The surface this binder covers lies mostly along the first helix of a pilus assembly protein from Janibacter. It begins with an oily stretch of methionine and leucines, crosses a run of small residues, and reaches a tyrosine and a histidine, with other parts of the chain lining its edge. A 74-residue minibinder lays two helices against it.

Target sequence: MLILLLGTQAAMYYHARSVAIGAAADGARAQSLERAAGGDGASAAYSFITQAGGDDVLRGARVNASHSTTSATVTVSGTSMSLIPGWDPSVTQSATVPLERITQ

Starting binder: PEMLRGMLRFLQMMGRYYANEPVMRGVVRTLAALLEEETRKQLREARRRGASRREIEELEAILRGAIELKAAVA

Folding the sequences together gives this model.
């Protein structure tokens, strides 16, 4: 029982982190495109999270998309599901991708 | 039994998400096998104690799901 509980909880956290990393990376790539609108990175990240399972994977997902003159950065945060009452493990991941029109 | 059901649902989702990831499929298979073993233990104990029909049926459904998941990610 205990090994199953701890193993499954670790998998829930790992999966939430993996989804957040993938969403941030996908959002950063979308935001880095020459024709990207200001919200395209956030939209891509939210879509990734929704396809992965939404609140069943990453609860309360929040996405911040920003850019500098040379790169686009997307940060994804939320909480994983927890089998432990009163514990809501937080997840924050970010990815940075060079802007398309500068990569030449 | 509620916790075991939640674990089954989560592992089923992971199996779909990591369908193309051999390492993570192995993790899901291992956890499904552990879930199967624990559910069998709880089902035997529940039958010995004379637990309600509803509890027995729920545990049997969870066990069937764990066996099917283990096979699906083999």
């Amino acid at each position: 029982m205990l090994i199953l509980l701890l193993g499954t909880q670790a998998a829930m956290y790992y999966h939430a982190r993996s989804v957040a990393i993938g969403a941030a990376a996908d959002g950063a790539r979308a935001q880095s495109l020459e024709r990207a609108a200001g919200g395209d990175g956030a939209s891509a990240a939210y879509s990734f999270i929704t396809q992965a399972g939404g609140d069943d994977v990453l609860r309360g997902a929040r996405v911040n998309a920003s850019h500098s003159t040379t790169s686009a950065t997307v940060t994804v945060s939320g909480t994983s599901m927890s089998l432990i009452p009163g514990w809501d493990p937080s997840v924050t991941q970010s990815a940075t991708v060079p802007l398309e029109r500068i990569t030449q | 039994p509620e916790m075991l059901r939640g674990m089954l649902r989560f592992l089923q989702m992971m199996g779909r998400y990591y369908a193309n990831e051999p390492v993570m499929r192995g993790v899901v298979r291992t956890l499904a096998a552990l879930l199967e073993e624990e559910t069998r233990k709880q089902l035997r104990e529940a039958r010995r104690r004379g637990a309600s029909r509803r509890e027995i049926e729920e545990l049997e459904a969870i066990l069937r799901g764990a066996i099917e998941l283990k096979a699906a990610v083999a």

All structures and binding outcomes here are computational estimates, and none has been measured. Each design is compared with the parent sequence, the best one so far. Mutations are always in the binder.

Binder Phe10, on the first helix, rests against target Ala11, Met12 and His15. What happens when F10L replaces its ring with a branched chain?

Prediction: The design ranks worse, and no reliable bound structure emerges. Leucine is still hydrophobic, but it probably lacks the reach and flat face needed to cover this patch.

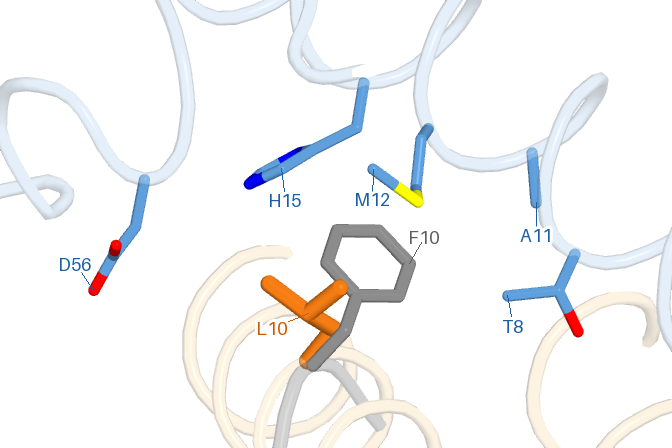
F10L near target Ala11, Met12 and His15, with the old side chain in gray, the new one in orange and target residues in blue. Each close-up shows one of several predicted models, with close polar atoms joined by dashes; some don't hold up in repeat predictions, and the text doesn't count them.

F10W/L35Y enlarges that same ring and puts another on the second helix, where binder Leu35 touches target Leu4. How does the extra bulk fare?

Prediction: This design is less likely to bind, by the model, and its position on the target is uncertain. Either larger side chain could crowd the interface.

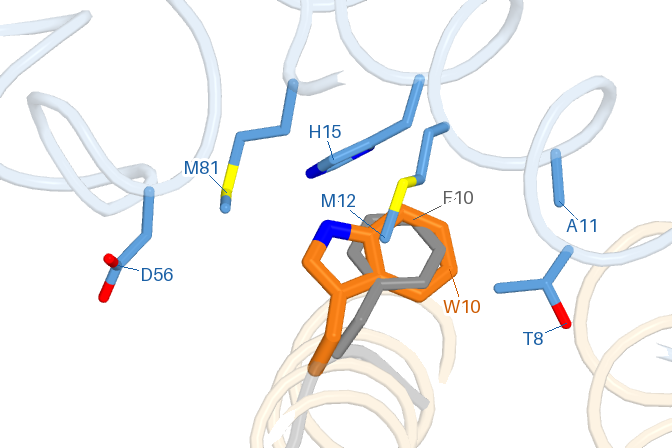
F10W beside target Ala11, Met12 and His15.

Binder Tyr17 lies on target His15 and Val19, while binder Glu38 touches target Met1 and Leu4 and hydrogen-bonds to the Met1 backbone. What does Y17R/E38L do?

Prediction: It ranks far lower, with no dependable placement. Arginine brings charge to a partly oily patch, and leucine has no side-chain group for hydrogen bonding. Either might account for the drop.

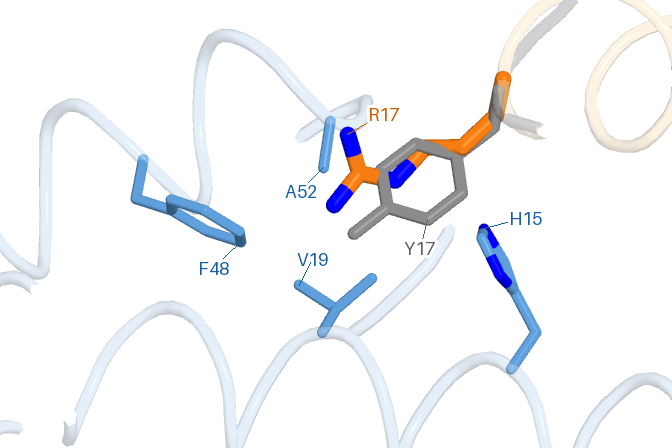
Y17R, overlaid on the parent's pose, with target His15, Val19, Phe48 and Ala52.

On the second helix, binder Met24 meets target Tyr14, and binder Leu35 meets target Leu4. How does M24A/L35D, which shortens one and charges the other, compare?

Prediction: The pair is predicted to weaken binding greatly, and the complex cannot be modelled with confidence. Alanine probably falls short of the tyrosine, while aspartate would pay to shed its water beside a leucine.

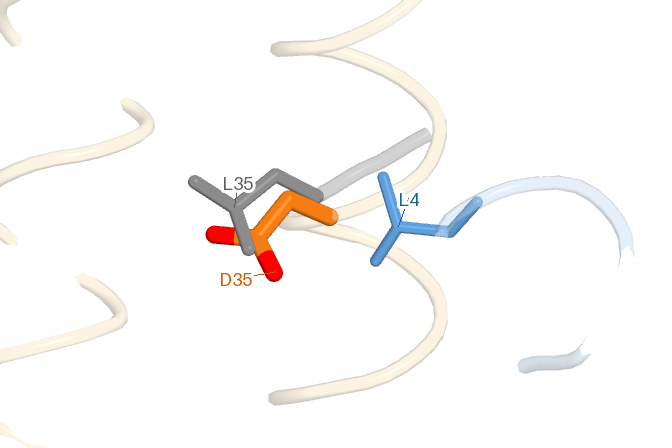
L35D, overlaid on the parent's pose, next to target Leu4.

Binder Tyr18 both leans on target His15 and hydrogen-bonds to it. Y18W/E38D exchanges this ring for a larger one and shortens binder Glu38, the partner of target Met1 and Leu4. What follows?

Prediction: The design ranks worse and yields no trustworthy pose. Both mutations move or remove a hydrogen-bonding group, which may matter because such bonds depend on distance and angle.

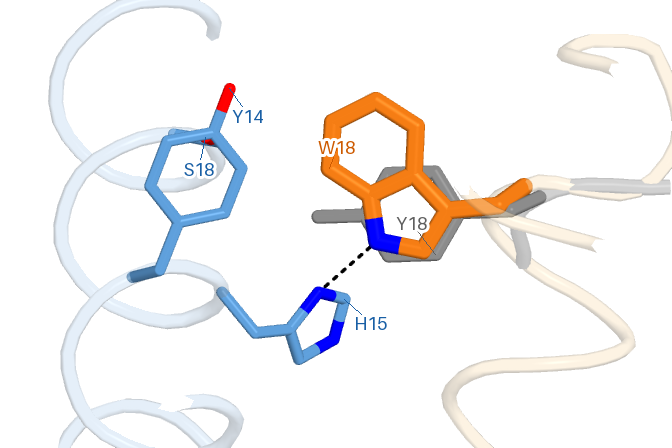
Y18W among target Tyr14, His15 and Ser18.

F10Y adds only a hydroxyl to binder Phe10, the ring over target Ala11, Met12 and His15. What difference does one oxygen make?

Prediction: The design is more likely to bind, by the model, and becomes the parent sequence. Binder Tyr10 hydrogen-bonds to the backbone of target Met12, keeps touching Met12 and His15, and exchanges Ala11 for Met81. The gain probably comes from adding a polar anchor while preserving the ring's size and shape.

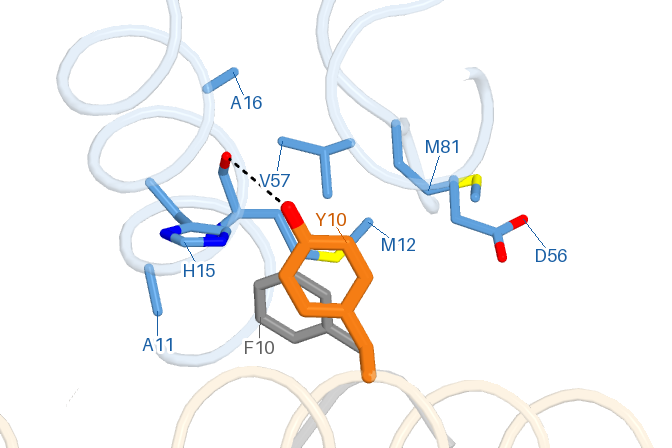
F10Y with target Ala11, Met12, His15 and Met81.

Binder Met7 nestles among target Leu4, Leu5, Thr8 and Leu83, and binder Glu38 still bonds to the target's Met1 backbone. What comes of the conservative pair M7L/E38Q?

Prediction: It ranks lower than the parent sequence. Binder Leu7 keeps target Leu4, Thr8 and Leu83 but misses Leu5. Binder Gln38 retains the hydrogen bond and the Leu4 contact but no longer packs against Met1. Thinner packing is a possible cause, though neither mutation is tested alone.

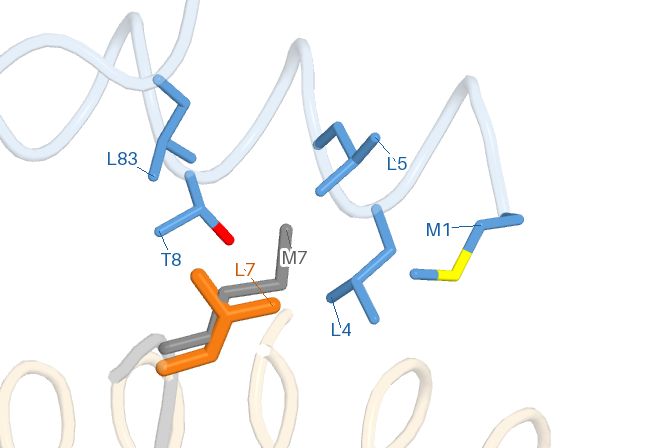
M7L near target Leu4, Leu5, Thr8 and Leu83.

Binder Leu31 sits over target Gly7, and in the current parent binder Leu34 touches target Leu4. What if L31Y/L34F makes both aromatic?

Prediction: The design ranks far worse, with no convincing bound arrangement. Glycine lets a neighbouring helix come close, so a tyrosine facing it may push the helices apart, although Phe34 could also contribute.

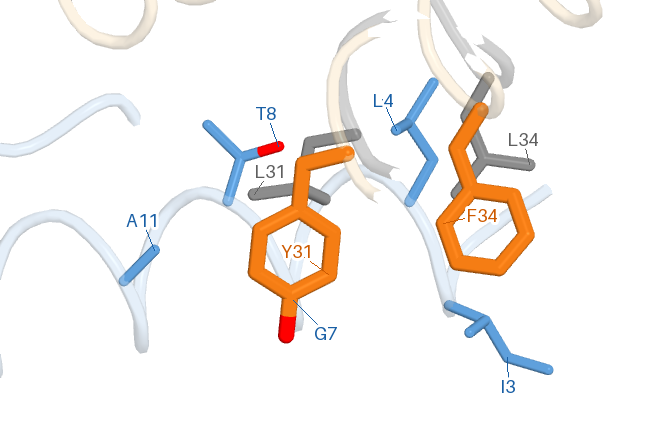
L31Y/L34F facing target Ile3, Leu4 and Gly7.

Y10I/Y17L turns two binder tyrosines into aliphatic residues. Tyr10 bonds to the target's Met12 backbone and touches Met12, His15 and Met81, while Tyr17 covers target His15 and Val19. How does the exchange rank?

Prediction: Much lower, and the binder's placement is unresolved. Isoleucine cannot make the side-chain hydrogen bond, and both replacements probably cover less of the surface around His15.

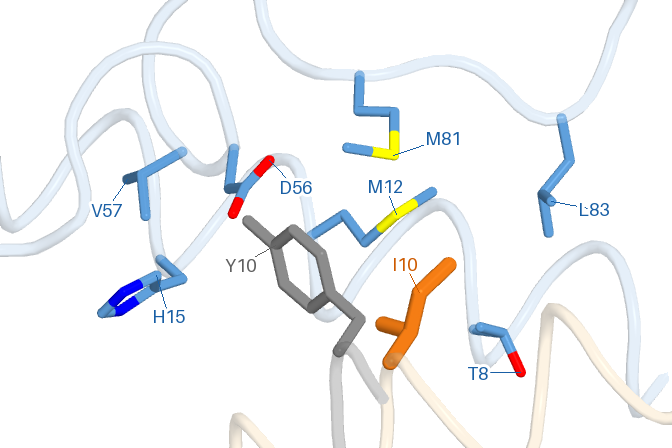
Y10I beside target Met12, His15 and Met81.

M24R/L34K puts long, positively charged side chains where binder Met24 touches target Tyr14 and binder Leu34 touches target Leu4. What is the effect?

Prediction: Binding is predicted to weaken sharply, and no reliable pose is found. Arginine can stack on an aromatic ring, but here the cost of placing one or both charges against hydrophobic surface may outweigh any benefit.

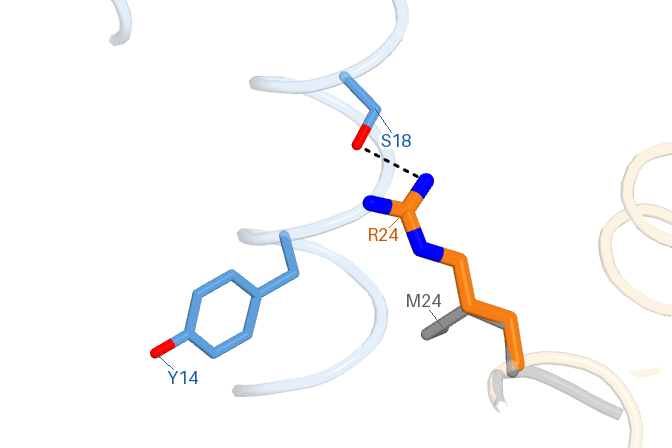
M24R near target Tyr14 and Ser18.

Y18F removes just the hydroxyl from binder Tyr18, which packs against target His15 and hydrogen-bonds to it. What does the ring achieve without it?

Prediction: The design is far less likely to bind, by the model, and its docking is uncertain. Because this mutation stands alone, it points to the hydroxyl itself, most plausibly through the bond to His15.

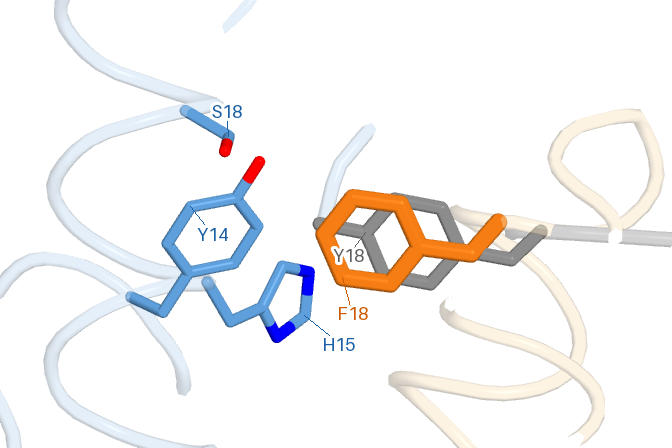
Y18F with target Tyr14, His15 and Ser18.

Y18W/L34F gives that same partner of target His15 an indole ring, which carries its own hydrogen-bond donor, and enlarges binder Leu34 beside target Leu4. How do the two fare together?

Prediction: They rank far worse, without a dependable complex. Every replacement of Tyr18 has appeared in a lower-ranked design, suggesting that the placement of its hydroxyl matters. A cost from Phe34 cannot be excluded.

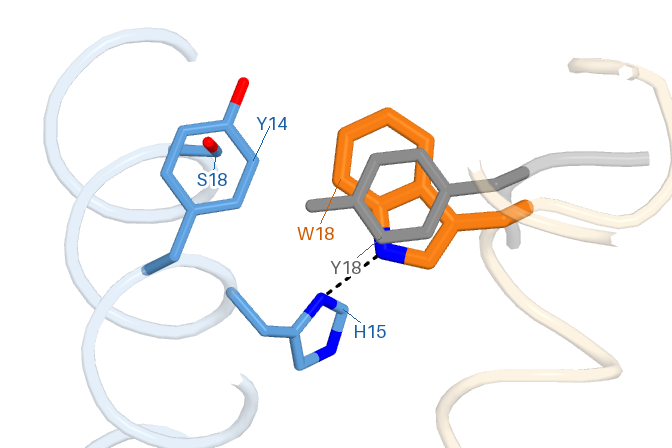
Y18W in the current parent, beside target Tyr14, His15 and Ser18.

What about L34Y alone, a polar-tipped ring in place of the binder leucine that touches target Leu4?

Prediction: It ranks about the same, so the parent sequence stays. Binder Tyr34 keeps target Leu4 and also reaches Ile3, with no evident benefit. There seems to be room for a ring here, which hints that the partner mutations mattered in the two L34F designs.

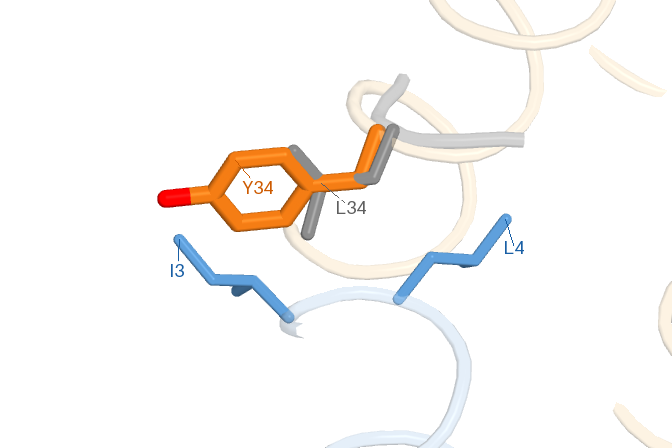
L34Y against target Ile3 and Leu4.

Binder Leu11 has no consistent contact with the target, whereas binder Glu38 touches target Met1 and Leu4 and bonds to the Met1 backbone. What results from L11F/E38N?

Prediction: The design ranks far higher and becomes the parent sequence. Binder Phe11 now lies against target Leu4 and Thr8, and binder Asn38 touches Met1 and Leu4 without the hydrogen bond. Elsewhere, binder Leu34 picks up target Ile3 and binder Met7 lets go of target Leu5. The ring may fill empty space, and losing a charge beside oily residues may help, but the credit cannot be divided. Evidently the Met1 bond and the Leu5 contact are dispensable in this setting.

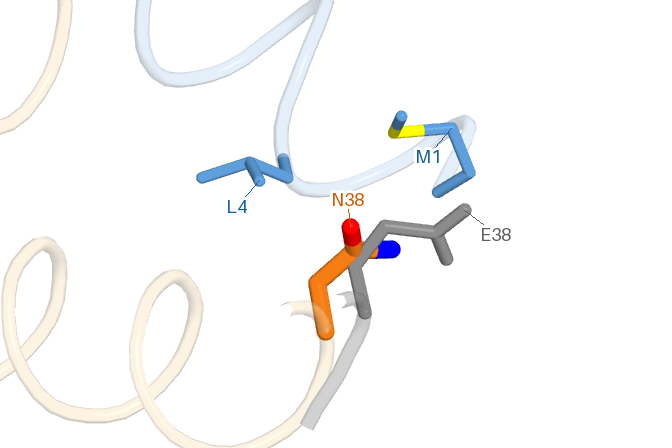
E38N next to target Met1 and Leu4.

Binder Met13 reaches target Val57 in a neighbouring loop, and binder Leu34 now touches target Ile3. What happens when M13A/L34V trims both?

Prediction: The pair is predicted to weaken binding greatly, leaving the pose in doubt. Shorter side chains may miss these outlying partners, and valine is also less favorable in a helix than leucine.

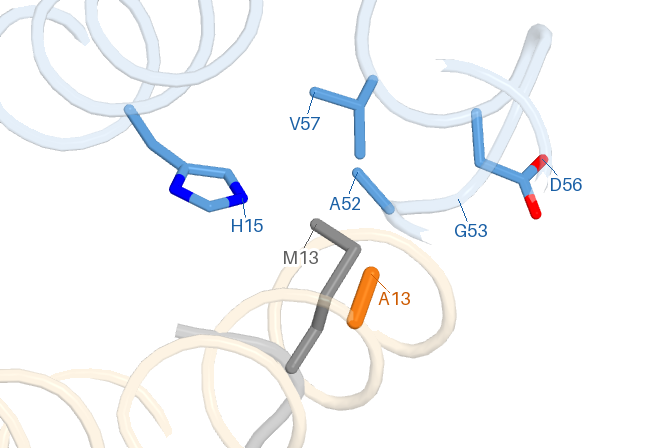
M13A near target Ala52, Asp56 and Val57.

Neither binder Gly6, on the first helix, nor binder Glu21, in the loop after it, touches the target consistently. What does G6F/E21D bring?

Prediction: The design ranks better and is carried forward. Binder Phe6 settles against target Met12, Met81 and Leu83, while binder Asp21 still makes no lasting contact. The added hydrophobic cover is the likelier explanation, and replacing glycine may steady the helix, though an effect of Asp21 on the loop remains possible.

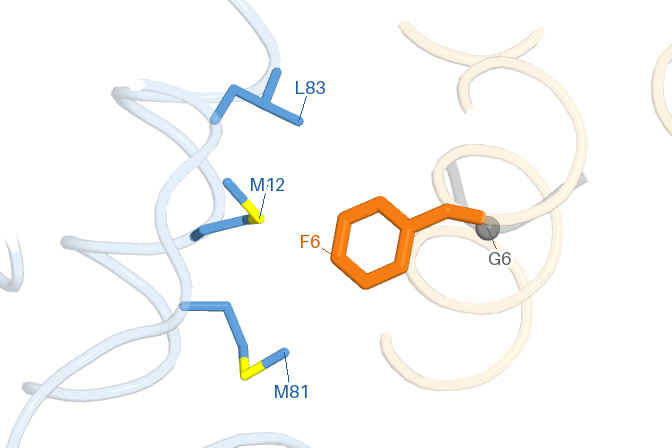
G6F with target Met12, Met81 and Leu83.

That design is the best overall. It carries G6F/F10Y/L11F/E21D/E38N, ranks far higher than the starting binder, and has a confidently predicted interface.

Final binder: PEMLRFMLRYFQMMGRYYANDPVMRGVVRTLAALLEENTRKQLREARRRGASRREIEELEAILRGAIELKAAVA

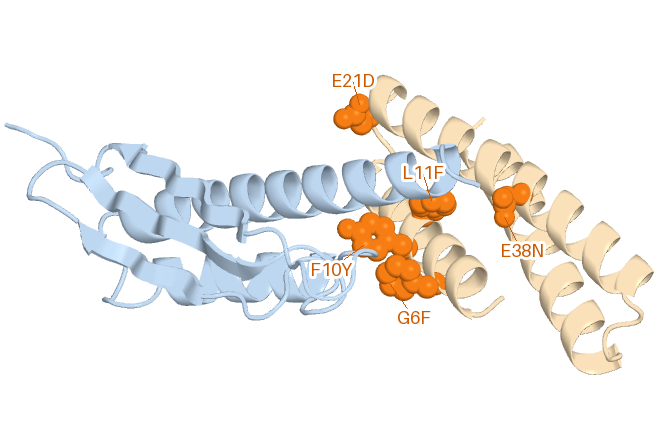
The whole final complex, with the target in pale blue, the binder in pale orange and side chains that differ from the start as orange spheres.

For this target, the predictions favor a broad hydrophobic face anchored by well-placed tyrosines. The clearest evidence is for tyrosine at binder position 10, bonding to the target's Met12 backbone, and at position 18, which in the final model bonds to target His15 and Ser18. Phenylalanine ranks lower at both. Binder Met14 and Tyr17 complete the cover of His15, with Tyr17 extending to target Val19, Phe48 and Ala52.

Around that centre, the predictions favor phenylalanine at binder position 6, over target Met12, Met81 and Leu83, and at position 11, over target Leu4 and Thr8, although each arrived with a second mutation. Paired changes also support keeping binder Met7, Met13 and Met24, and leucines at 31 and 35, opposite target Gly7 and Leu4. Position 34 tolerates leucine or tyrosine, and neutral asparagine serves at 38. The changes to avoid, by these predictions, are removing the tyrosine hydroxyls at 10 and 18 and, less certainly, adding charge against the oily surface, shortening hydrophobic side chains that reach the target, or placing a bulky ring over its Gly7.